# Changing a nanobody against glycerophosphoryl diester phosphodiesterase

The target was glycerophosphoryl diester phosphodiesterase from Pseudomonadota, possibly a single domain of it.

Target sequence: MPRGLLLDTLWSGWLETALTLDCIAVVCNQDLWDGSSVTQARSAGLRLLAYTVNDEWAAQRLTALGIDGIITDRVDLFAPAAG

Starting nanobody (VHH), numbered sequentially along the chain: QVQLVESGGGLVQAGDSLRLACAASGITSSIAYMGWFRQAPGKEREYIARINWSDGSTYYADSVKGRYTISRDNAKNTAYLQMNSLKPEDTANYYCAAELAGLYGGLILLRPYWGQGTQVTVSS

This is the structural model for those sequences.
């Protein structure tokens, strides 16, 4: 089963750690994503997820940054992808 | 709550050995890995050694390979790091880490937990 690294801060070495643990994804607290962190993780070939996104303008900001997905408690506000 | 308690750090001379221990308590899900990071002033945190909790397989960073040995005692939820042939460049704050496994949407999410760190100082 594929692995993701769950991050509540961008501590020194987070990217190298995700790679050495053979993670395919990084799952960050939503406030950690910006242009720099997105570029670093995407350049390393990782999928980018944010948690916990319960606010529409937070979701819009993350979409504009190019985040691949969100983790949310508010499924009534954010339609899941048609499966 | 998950707690990691390190012991065994200190001041030693180049060529000496030290043994670090890390005891985990409050474990609420499966431990995937236990191990150590280290961070010297002005440097990035380096994942130097880890042990897979289920099968005992190990990883070492090239900087410590051949000099450090990680081991585990599953009954005590404790990992050990034997550090031999210590060099001044091994001087750092050593943080015990554990990655606990959870499931989300077809992924195994590795949640890292950290100890407070223990200082290892190697004088020349």
């Amino acid at each position: 089963m594929p692995r993701g690294l769950l991050l509540d801060t961008l501590w020194s070495g987070w990217l190298e750690t995700a790679l050495t643990l053979d993670c395919i994804a990084v799952v960050c607290n939503q406030d950690l994503w910006d242009g720099s962190s997105v570029t670093q993780a995407r350049s390393a070939g990782l999928r980018l997820l944010a948690y916990t996104v319960n606010d529409e303008w937070a979701a819009q900001r993350l979409t504009a940054l190019g985040i691949d997905g969100i983790i949310t408690d508010r499924v009534d506000l954010f339609a899941p992808a048609a499966g | 709550q998950v707690q990691l308690v390190e012991s065994g750090g200190g001041l030693v001379q180049a060529g000496d050995s030290l043994r670090l221990a890390c005891a985990a308590s409050g474990i609420t899900s499966s431990i995937a890995y236990m191990g150590w990071f280290r961070q010297a002033p002005g440097k990035e945190r380096e994942y130097i050694a880890r042990i897979n909790w289920s099968d005992g397989s190990t990883y070492y960073a090239d900087s410590v390979k051949g000099r450090y040995t990680i081991s585990r005692d599953n009954a005590k939820n404790t990992a050990y790091l034997q550090m031999n042939s210590l060099k001044p460049e091994d001087t750092a704050n050593y943080y015990c880490a554990a990655e606990l496994a959870g499931l989300y949407g077809g992924l195994i999410l590795l949640r890292p937990y950290w100890g407070q760190g223990t200082q290892v100082t190697v004088s020349s």

Every structure and every shift in binding was predicted, not measured.

## Mutant 1: p.Leu103Arg

Leu103, in the binder's CDR3 loop, rested against the target's Met1. Changing it to arginine made the predicted hold on the target far looser. The mutant could not be placed reliably on the target, so no contacts explained the loss. The starting design remained the running best.

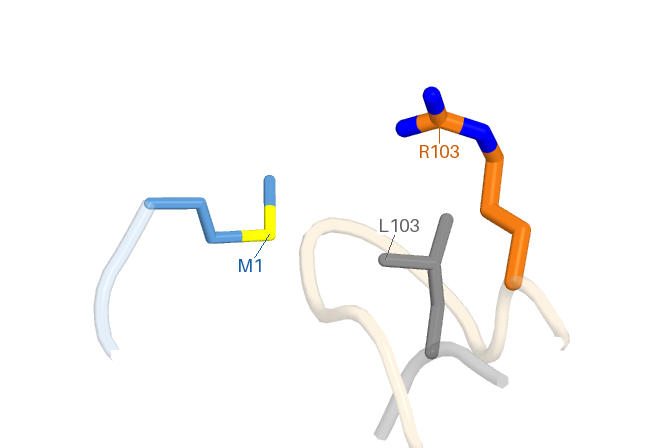
Close-up of p.Leu103Arg overlaid on the earlier design's pose, with the old side chain gray, the new one orange and target Met1 blue. Throughout, dashed lines are the polar contacts of just the one model drawn; the text follows the consensus of the predictions, so the two can differ.

## Mutant 2: p.Glu99Thr

Glu99, early in CDR3, lay against target Leu21. After p.Glu99Thr, the binder was predicted to bind much more loosely. Threonine made no lasting target contact, and binder Pro112 lost touch with target Leu5. In this design, Glu99 may have helped keep the loop seated.

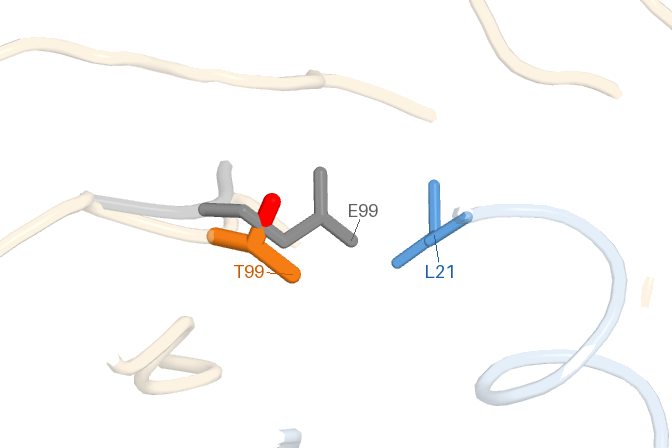
The p.Glu99Thr change beside target Leu21.

## Mutant 3: p.Pro112Trp

Pro112, late in CDR3, touched target Leu5 and Trp11. The computed verdict on tryptophan here was that binding worsened greatly. No dependable binding arrangement emerged, perhaps because the double ring was too large for the space. The change was dropped.

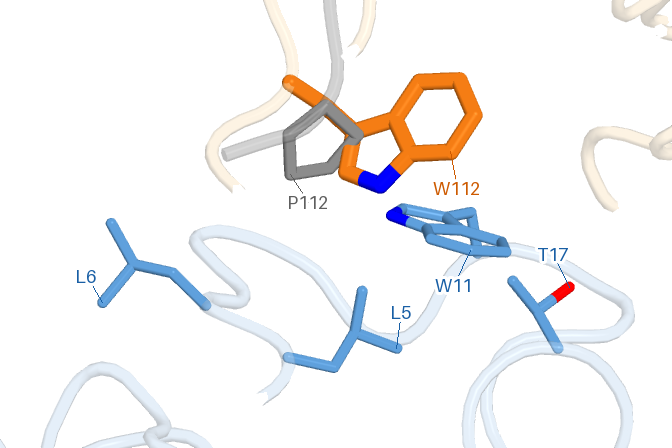
The p.Pro112Trp change among target Leu5, Leu6, Trp11 and Thr17.

## Mutant 4: p.Leu109Phe

Leu109 of CDR3 sat against Gly4, in a strand of the target. Following p.Leu109Phe, the modelled complex was far less stable. The binder's position became uncertain, leaving only the inference that a rigid ring fitted beside this strand less readily than leucine.

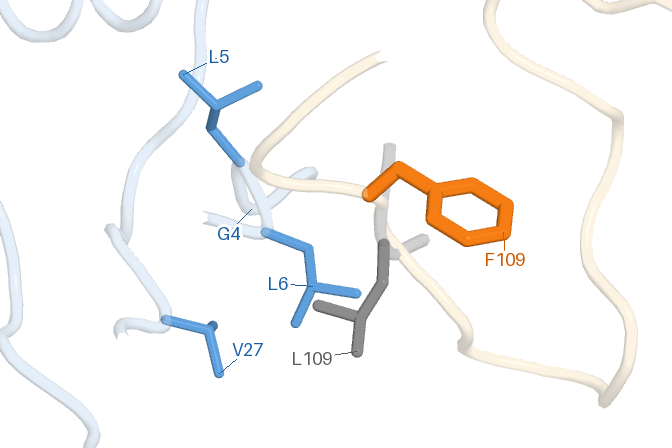
The p.Leu109Phe mutant overlaid on the earlier pose, with target Gly4, Leu5, Leu6 and Val27.

## Mutant 5: p.Pro112Phe

Binder Pro112, next to target Leu5 and Trp11, became phenylalanine. Judged against the running best, this mutant's predicted hold was firmer. The ring kept proline's partners and also reached Thr17 and Leu21 on a target helix, although Tyr33 in the binder's CDR1 lost its hydrogen bond to target Arg3.

Phenylalanine probably filled a largely hydrophobic space between strand and helix that proline only partly occupied and tryptophan overfilled. This mutant became the running best.

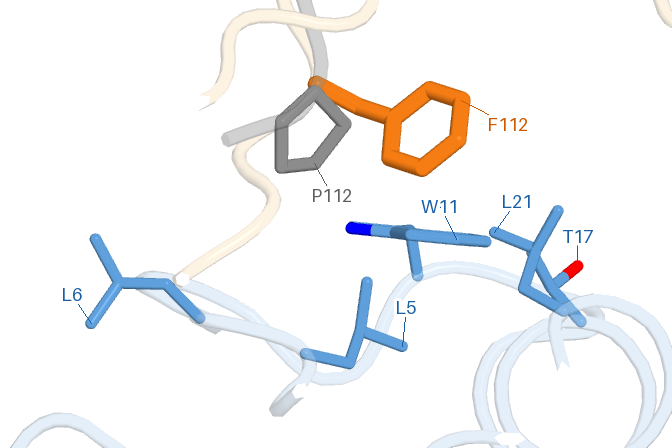
The p.Pro112Phe change among target Leu5, Leu6, Trp11, Thr17 and Leu21.

## Mutant 6: p.Leu110His

Leu110 of CDR3 nestled against target Arg3 and Leu21, while its backbone hydrogen-bonded to that of target Gly4 and Leu6. With histidine in its place, the binder was predicted to underperform the running best.

His110 kept those contacts. Binder Tyr104 and Leu109 newly reached target Leu77 and Phe78, respectively, but binder Ile108 parted from target Arg3. A polar ring may have suited these partly nonpolar surroundings less well than leucine.

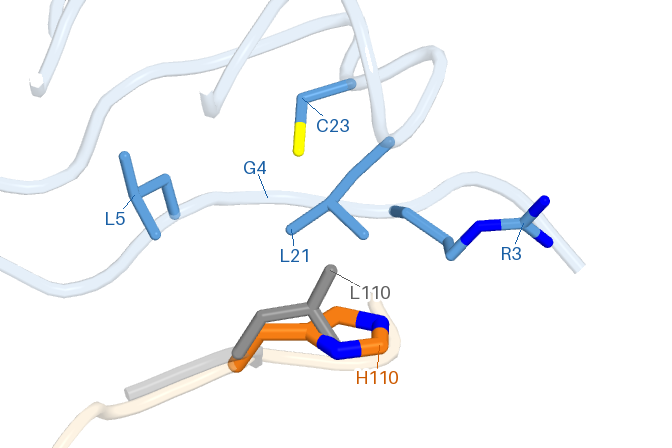
The p.Leu110His change with target Arg3, Gly4, Leu5, Leu21 and Cys23.

## Mutant 7: p.Leu110Phe

The same binder leucine, lying against target Arg3 and Leu21, was changed to phenylalanine. The predicted effect was a looser hold. The backbone hydrogen bonds survived, but the ring missed Leu21, and binder Ile108 again lost contact with target Arg3. Hydrophobicity alone seemed insufficient here, and leucine's branched shape probably mattered too.

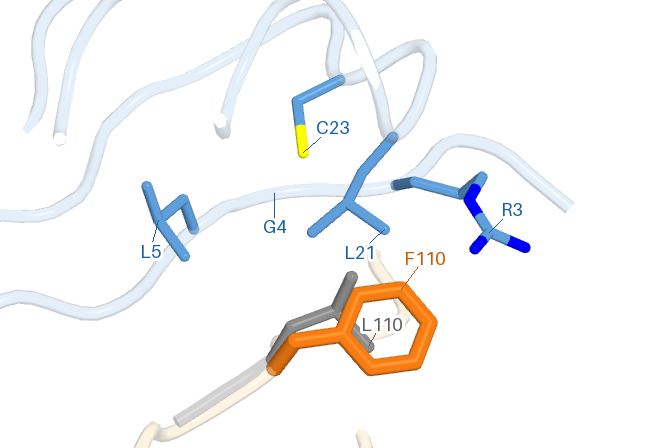
The p.Leu110Phe change with target Arg3, Gly4, Leu5, Leu21 and Cys23.

## Mutant 8: p.Ile108Pro

Ile108 of CDR3 touched target Met1 and Arg3 and formed backbone hydrogen bonds with target Pro2 and Gly4. After p.Ile108Pro, the binder was expected to bind far more loosely. No trustworthy model of the complex resulted. Proline lacks an amide hydrogen and restricts the backbone, so it probably disrupted the strand-like pairing between the chains.

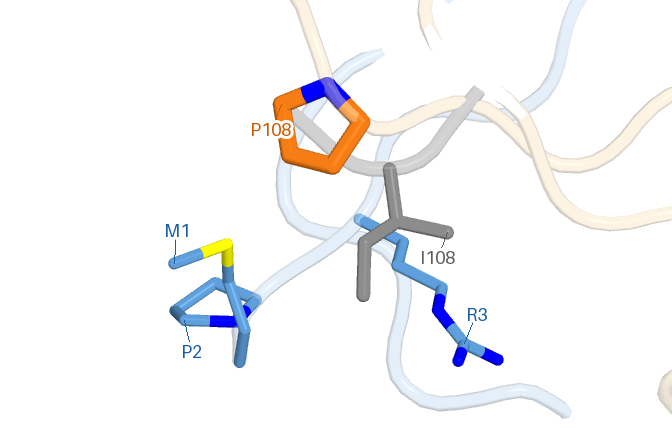
The p.Ile108Pro change beside target Met1, Pro2 and Arg3.

## Mutant 9: p.Leu110Gln

Glutamine replaced binder Leu110, the neighbour of target Arg3 and Leu21. The verdict was that predicted binding worsened sharply. Gln110 kept the backbone pairing and hydrogen-bonded to Arg3, but gave up leucine's close fit against Arg3 and Leu21. Arg50 of the binder's CDR2 also came near target Arg3, bringing positive charges together. The new hydrogen bond apparently could not repay the lost nonpolar contact and possible repulsion.

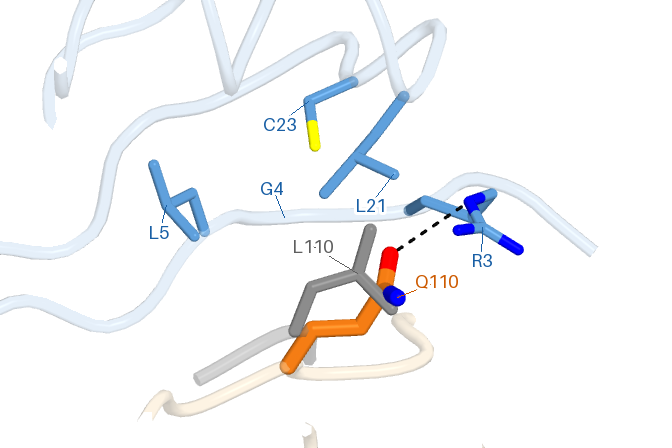
The p.Leu110Gln change with target Arg3, Gly4, Leu5, Leu21 and Cys23.

## Mutant 10: p.Tyr104Leu

Tyr104 of CDR3 leaned on Ile71, in a target loop. Following p.Tyr104Leu, the modelled complex was about equally stable. Leucine touched Ile71 as well, suggesting that this contact needed neither an aromatic ring nor a hydroxyl group. The running best kept its tyrosine.

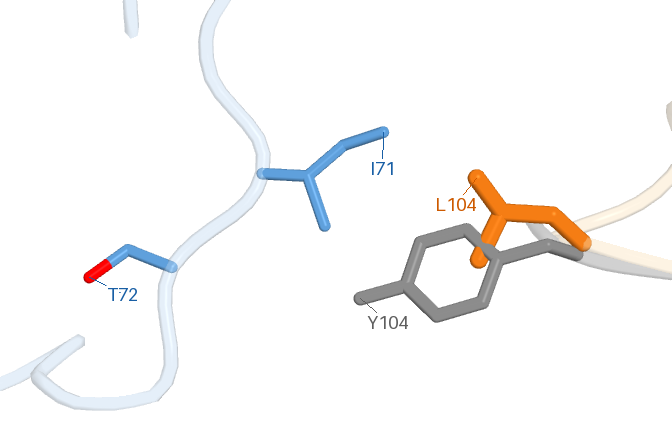
The p.Tyr104Leu change beside target Ile71 and Thr72.

## Mutant 11: p.Gly102Ser

Gly102 of CDR3 had no persistent contact with the target. Compared with the running best, the serine mutant had a firmer predicted hold. Ser102 had no regular partner on the target either, so contacts did not explain the gain. Serine allows fewer backbone shapes than glycine and may have steadied the loop. The running best now carried p.Gly102Ser + p.Pro112Phe.

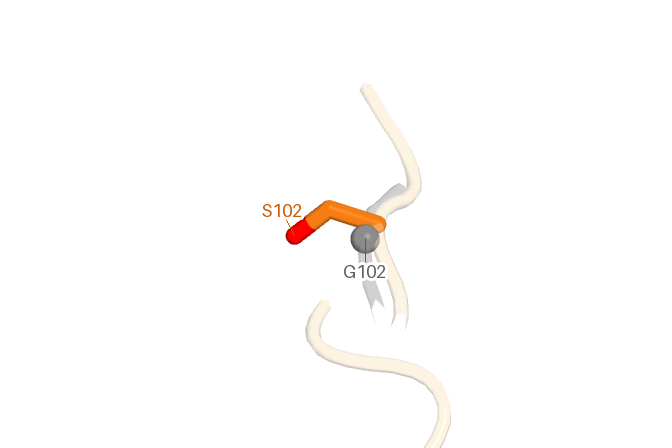
The p.Gly102Ser change, with no target residue near enough to be drawn.

## Mutant 12: p.Ile108Glu

Binder Ile108, whose side chain lay along target Met1 and Arg3, became glutamate. With this change in place, the binder was predicted to roughly match the running best.

Glu108 preserved the backbone pairing and formed a salt bridge with Arg3. However, isoleucine's nonpolar contacts disappeared, and binder Leu110 lost touch with target Leu21. Gain and loss plausibly cancelled, and the change was not kept.

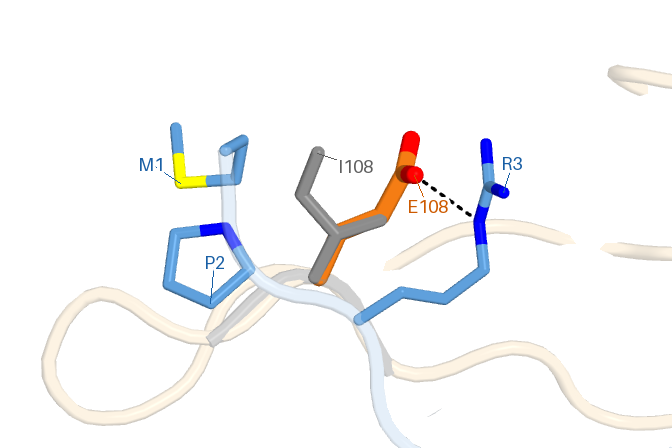
The p.Ile108Glu change beside target Met1, Pro2 and Arg3.

## Mutant 13: p.Ile108Val

Binder Ile108, in contact with target Met1 and Arg3, was shortened to valine. The computed hold was neither clearly tighter nor looser. Valine reproduced the side-chain contacts and backbone hydrogen bonds, so isoleucine's extra carbon seemed to add little. Ile108 stayed.

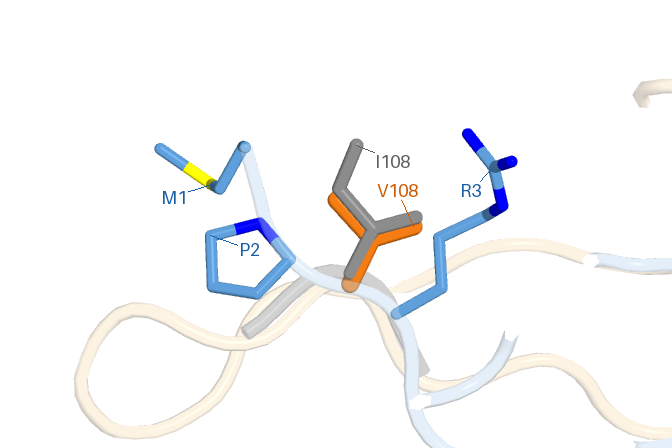
The p.Ile108Val change beside target Met1, Pro2 and Arg3.

## Mutant 14: p.Leu103Glu

Glutamate replaced binder Leu103, which touched target Met1. The verdict was that predicted binding held steady. Glu103 still met Met1, perhaps through the carbon stem of its side chain while the charge faced water. The running best was unchanged.

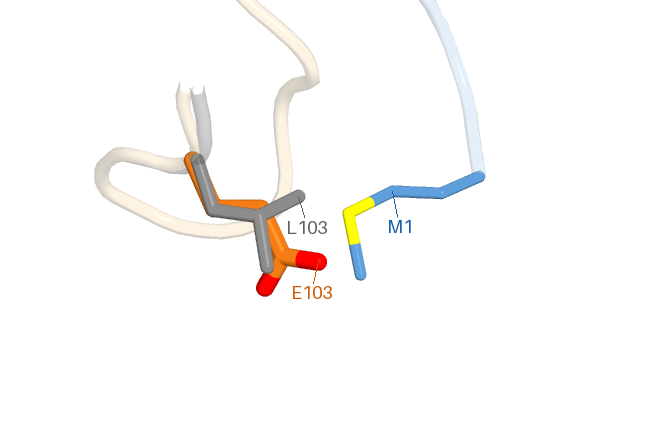
The p.Leu103Glu change next to target Met1.

## Mutant 15: p.Phe112Gly

Binder Phe112 spanned target Leu5, Trp11, Thr17 and Leu21. Following its change to glycine, the complex was predicted to be much less stable.

Gly112 held none of those contacts. Binder Tyr33 gained contact with target Leu21, but binder Arg45 and Leu109 no longer fitted closely against target Ser12 and Gly4, respectively. Removing the ring probably left a cavity and slackened the loop, so Phe112 was retained.

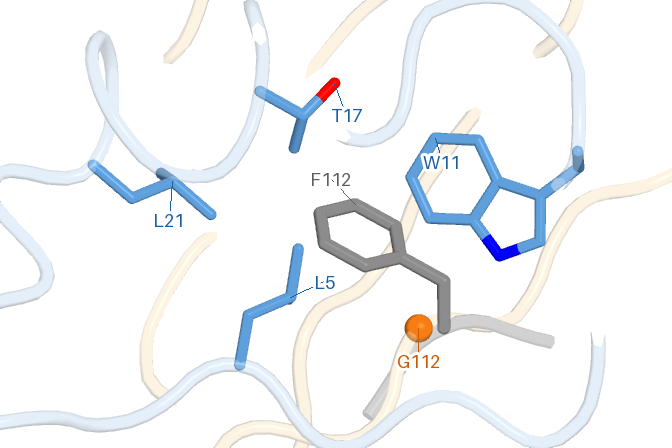
The p.Phe112Gly change among target Leu5, Trp11, Thr17 and Leu21.

## Mutant 16: p.Leu103Arg

Arginine again replaced binder Leu103 beside target Met1, now in the p.Gly102Ser + p.Pro112Phe background. Judged against the running best, the predicted hold was neither firmer nor looser. Arg103 maintained the Met1 contact but was not carried forward. The same change had been very costly in the starting design, so a better-anchored loop may have made it tolerable.

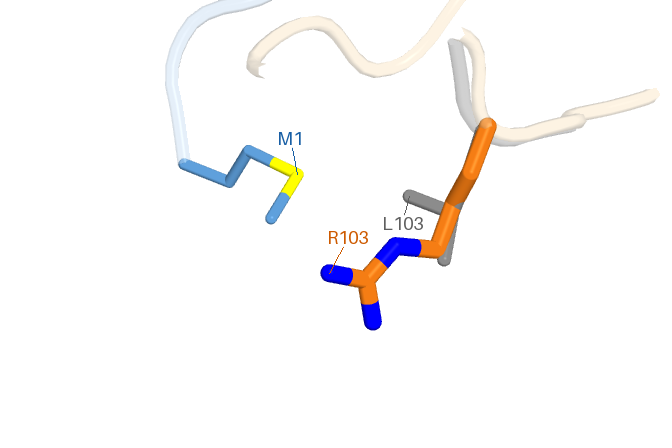
The p.Leu103Arg change next to target Met1.

## Mutant 17: p.Gly106Asp

Gly106 of CDR3 only grazed target Met1 and Pro2. With aspartate there, the binder was computed to be about level with the running best. Asp106 brushed the same residues just as lightly, probably lying too near the edge of the interface for its charge to matter. Glycine stayed.

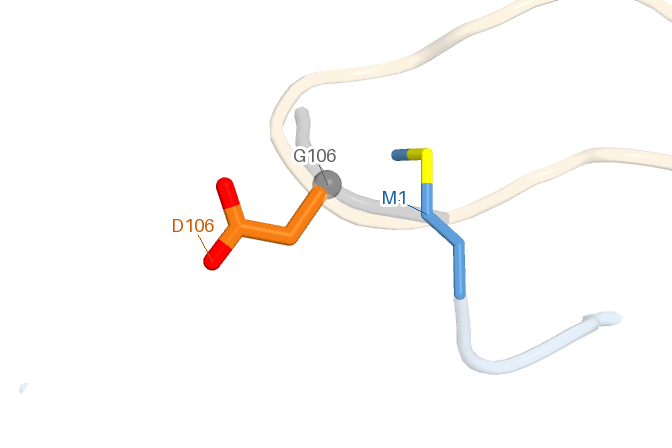
The p.Gly106Asp change near target Met1.

## Mutant 18: p.Glu99Thr

Binder Glu99, which by now only skimmed target Leu21, was again changed to threonine. The predicted effect was a tighter hold, and this mutant became the running best.

Thr99 itself made no lasting target contact. Binder Tyr33, however, regained its hydrogen bond to target Arg3 and settled against Arg3 and Leu21. The smaller, uncharged residue may have let Tyr33 move into place. Since this change had greatly weakened predicted binding in the starting design, its benefit apparently depended on Phe112, Ser102 or both.

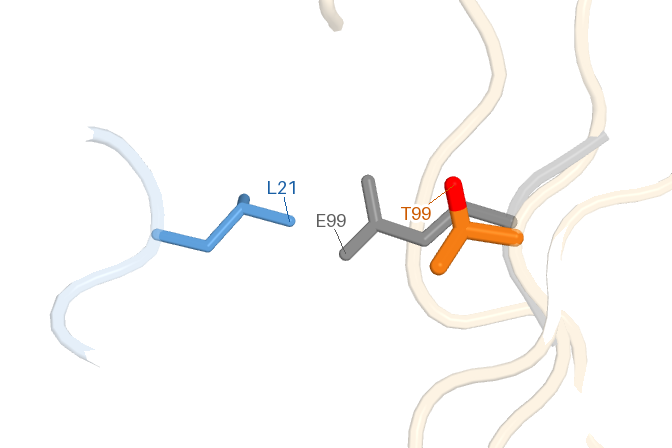
The p.Glu99Thr change beside target Leu21.

## The design with p.Glu99Thr + p.Gly102Ser + p.Pro112Phe

The best design overall carried these three CDR3 changes. It was predicted to bind far better than the starting nanobody, and its interface was modelled with confidence.

Final sequence: QVQLVESGGGLVQAGDSLRLACAASGITSSIAYMGWFRQAPGKEREYIARINWSDGSTYYADSVKGRYTISRDNAKNTAYLQMNSLKPEDTANYYCAATLASLYGGLILLRFYWGQGTQVTVSS

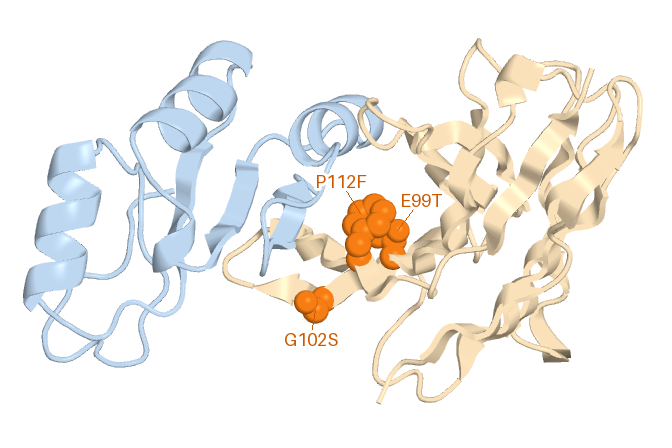
The whole final complex, with the target pale blue, the binder pale orange and the side chains that differ from the start as orange spheres.

## What the predictions favored against this target

The predictions favored a CDR3 that paired with the target's N-terminal strand through the backbone of binder positions 108 and 110. Position 108 accepted isoleucine, valine or glutamate, all of which preserved that pairing. Position 110 did best with leucine against target Arg3 and Leu21, and position 112 with phenylalanine bridging target Leu5, Trp11, Thr17 and Leu21.

Around this core in the final model, binder Tyr33 held target Arg3, and binder Tyr47, Arg50 and Tyr59 met the target helix around Thr20. Binder Phe37 and Trp114 touched target Trp11, binder Glu44 and Arg45 hydrogen-bonded to target Ser12, and binder Arg111 formed a salt bridge with target Asp8. None of these positions was varied, so their preferences remained unknown.

Binder positions 103, 104 and 106 tolerated the changes tried in the improved designs. Serine was favored at 102, and threonine at 99 only in the design that already had Ser102 and Phe112, so a change rejected early could deserve a second look. The predictions argued against proline at 108, phenylalanine at 109, polar or aromatic replacements at 110, and either tryptophan or glycine at 112.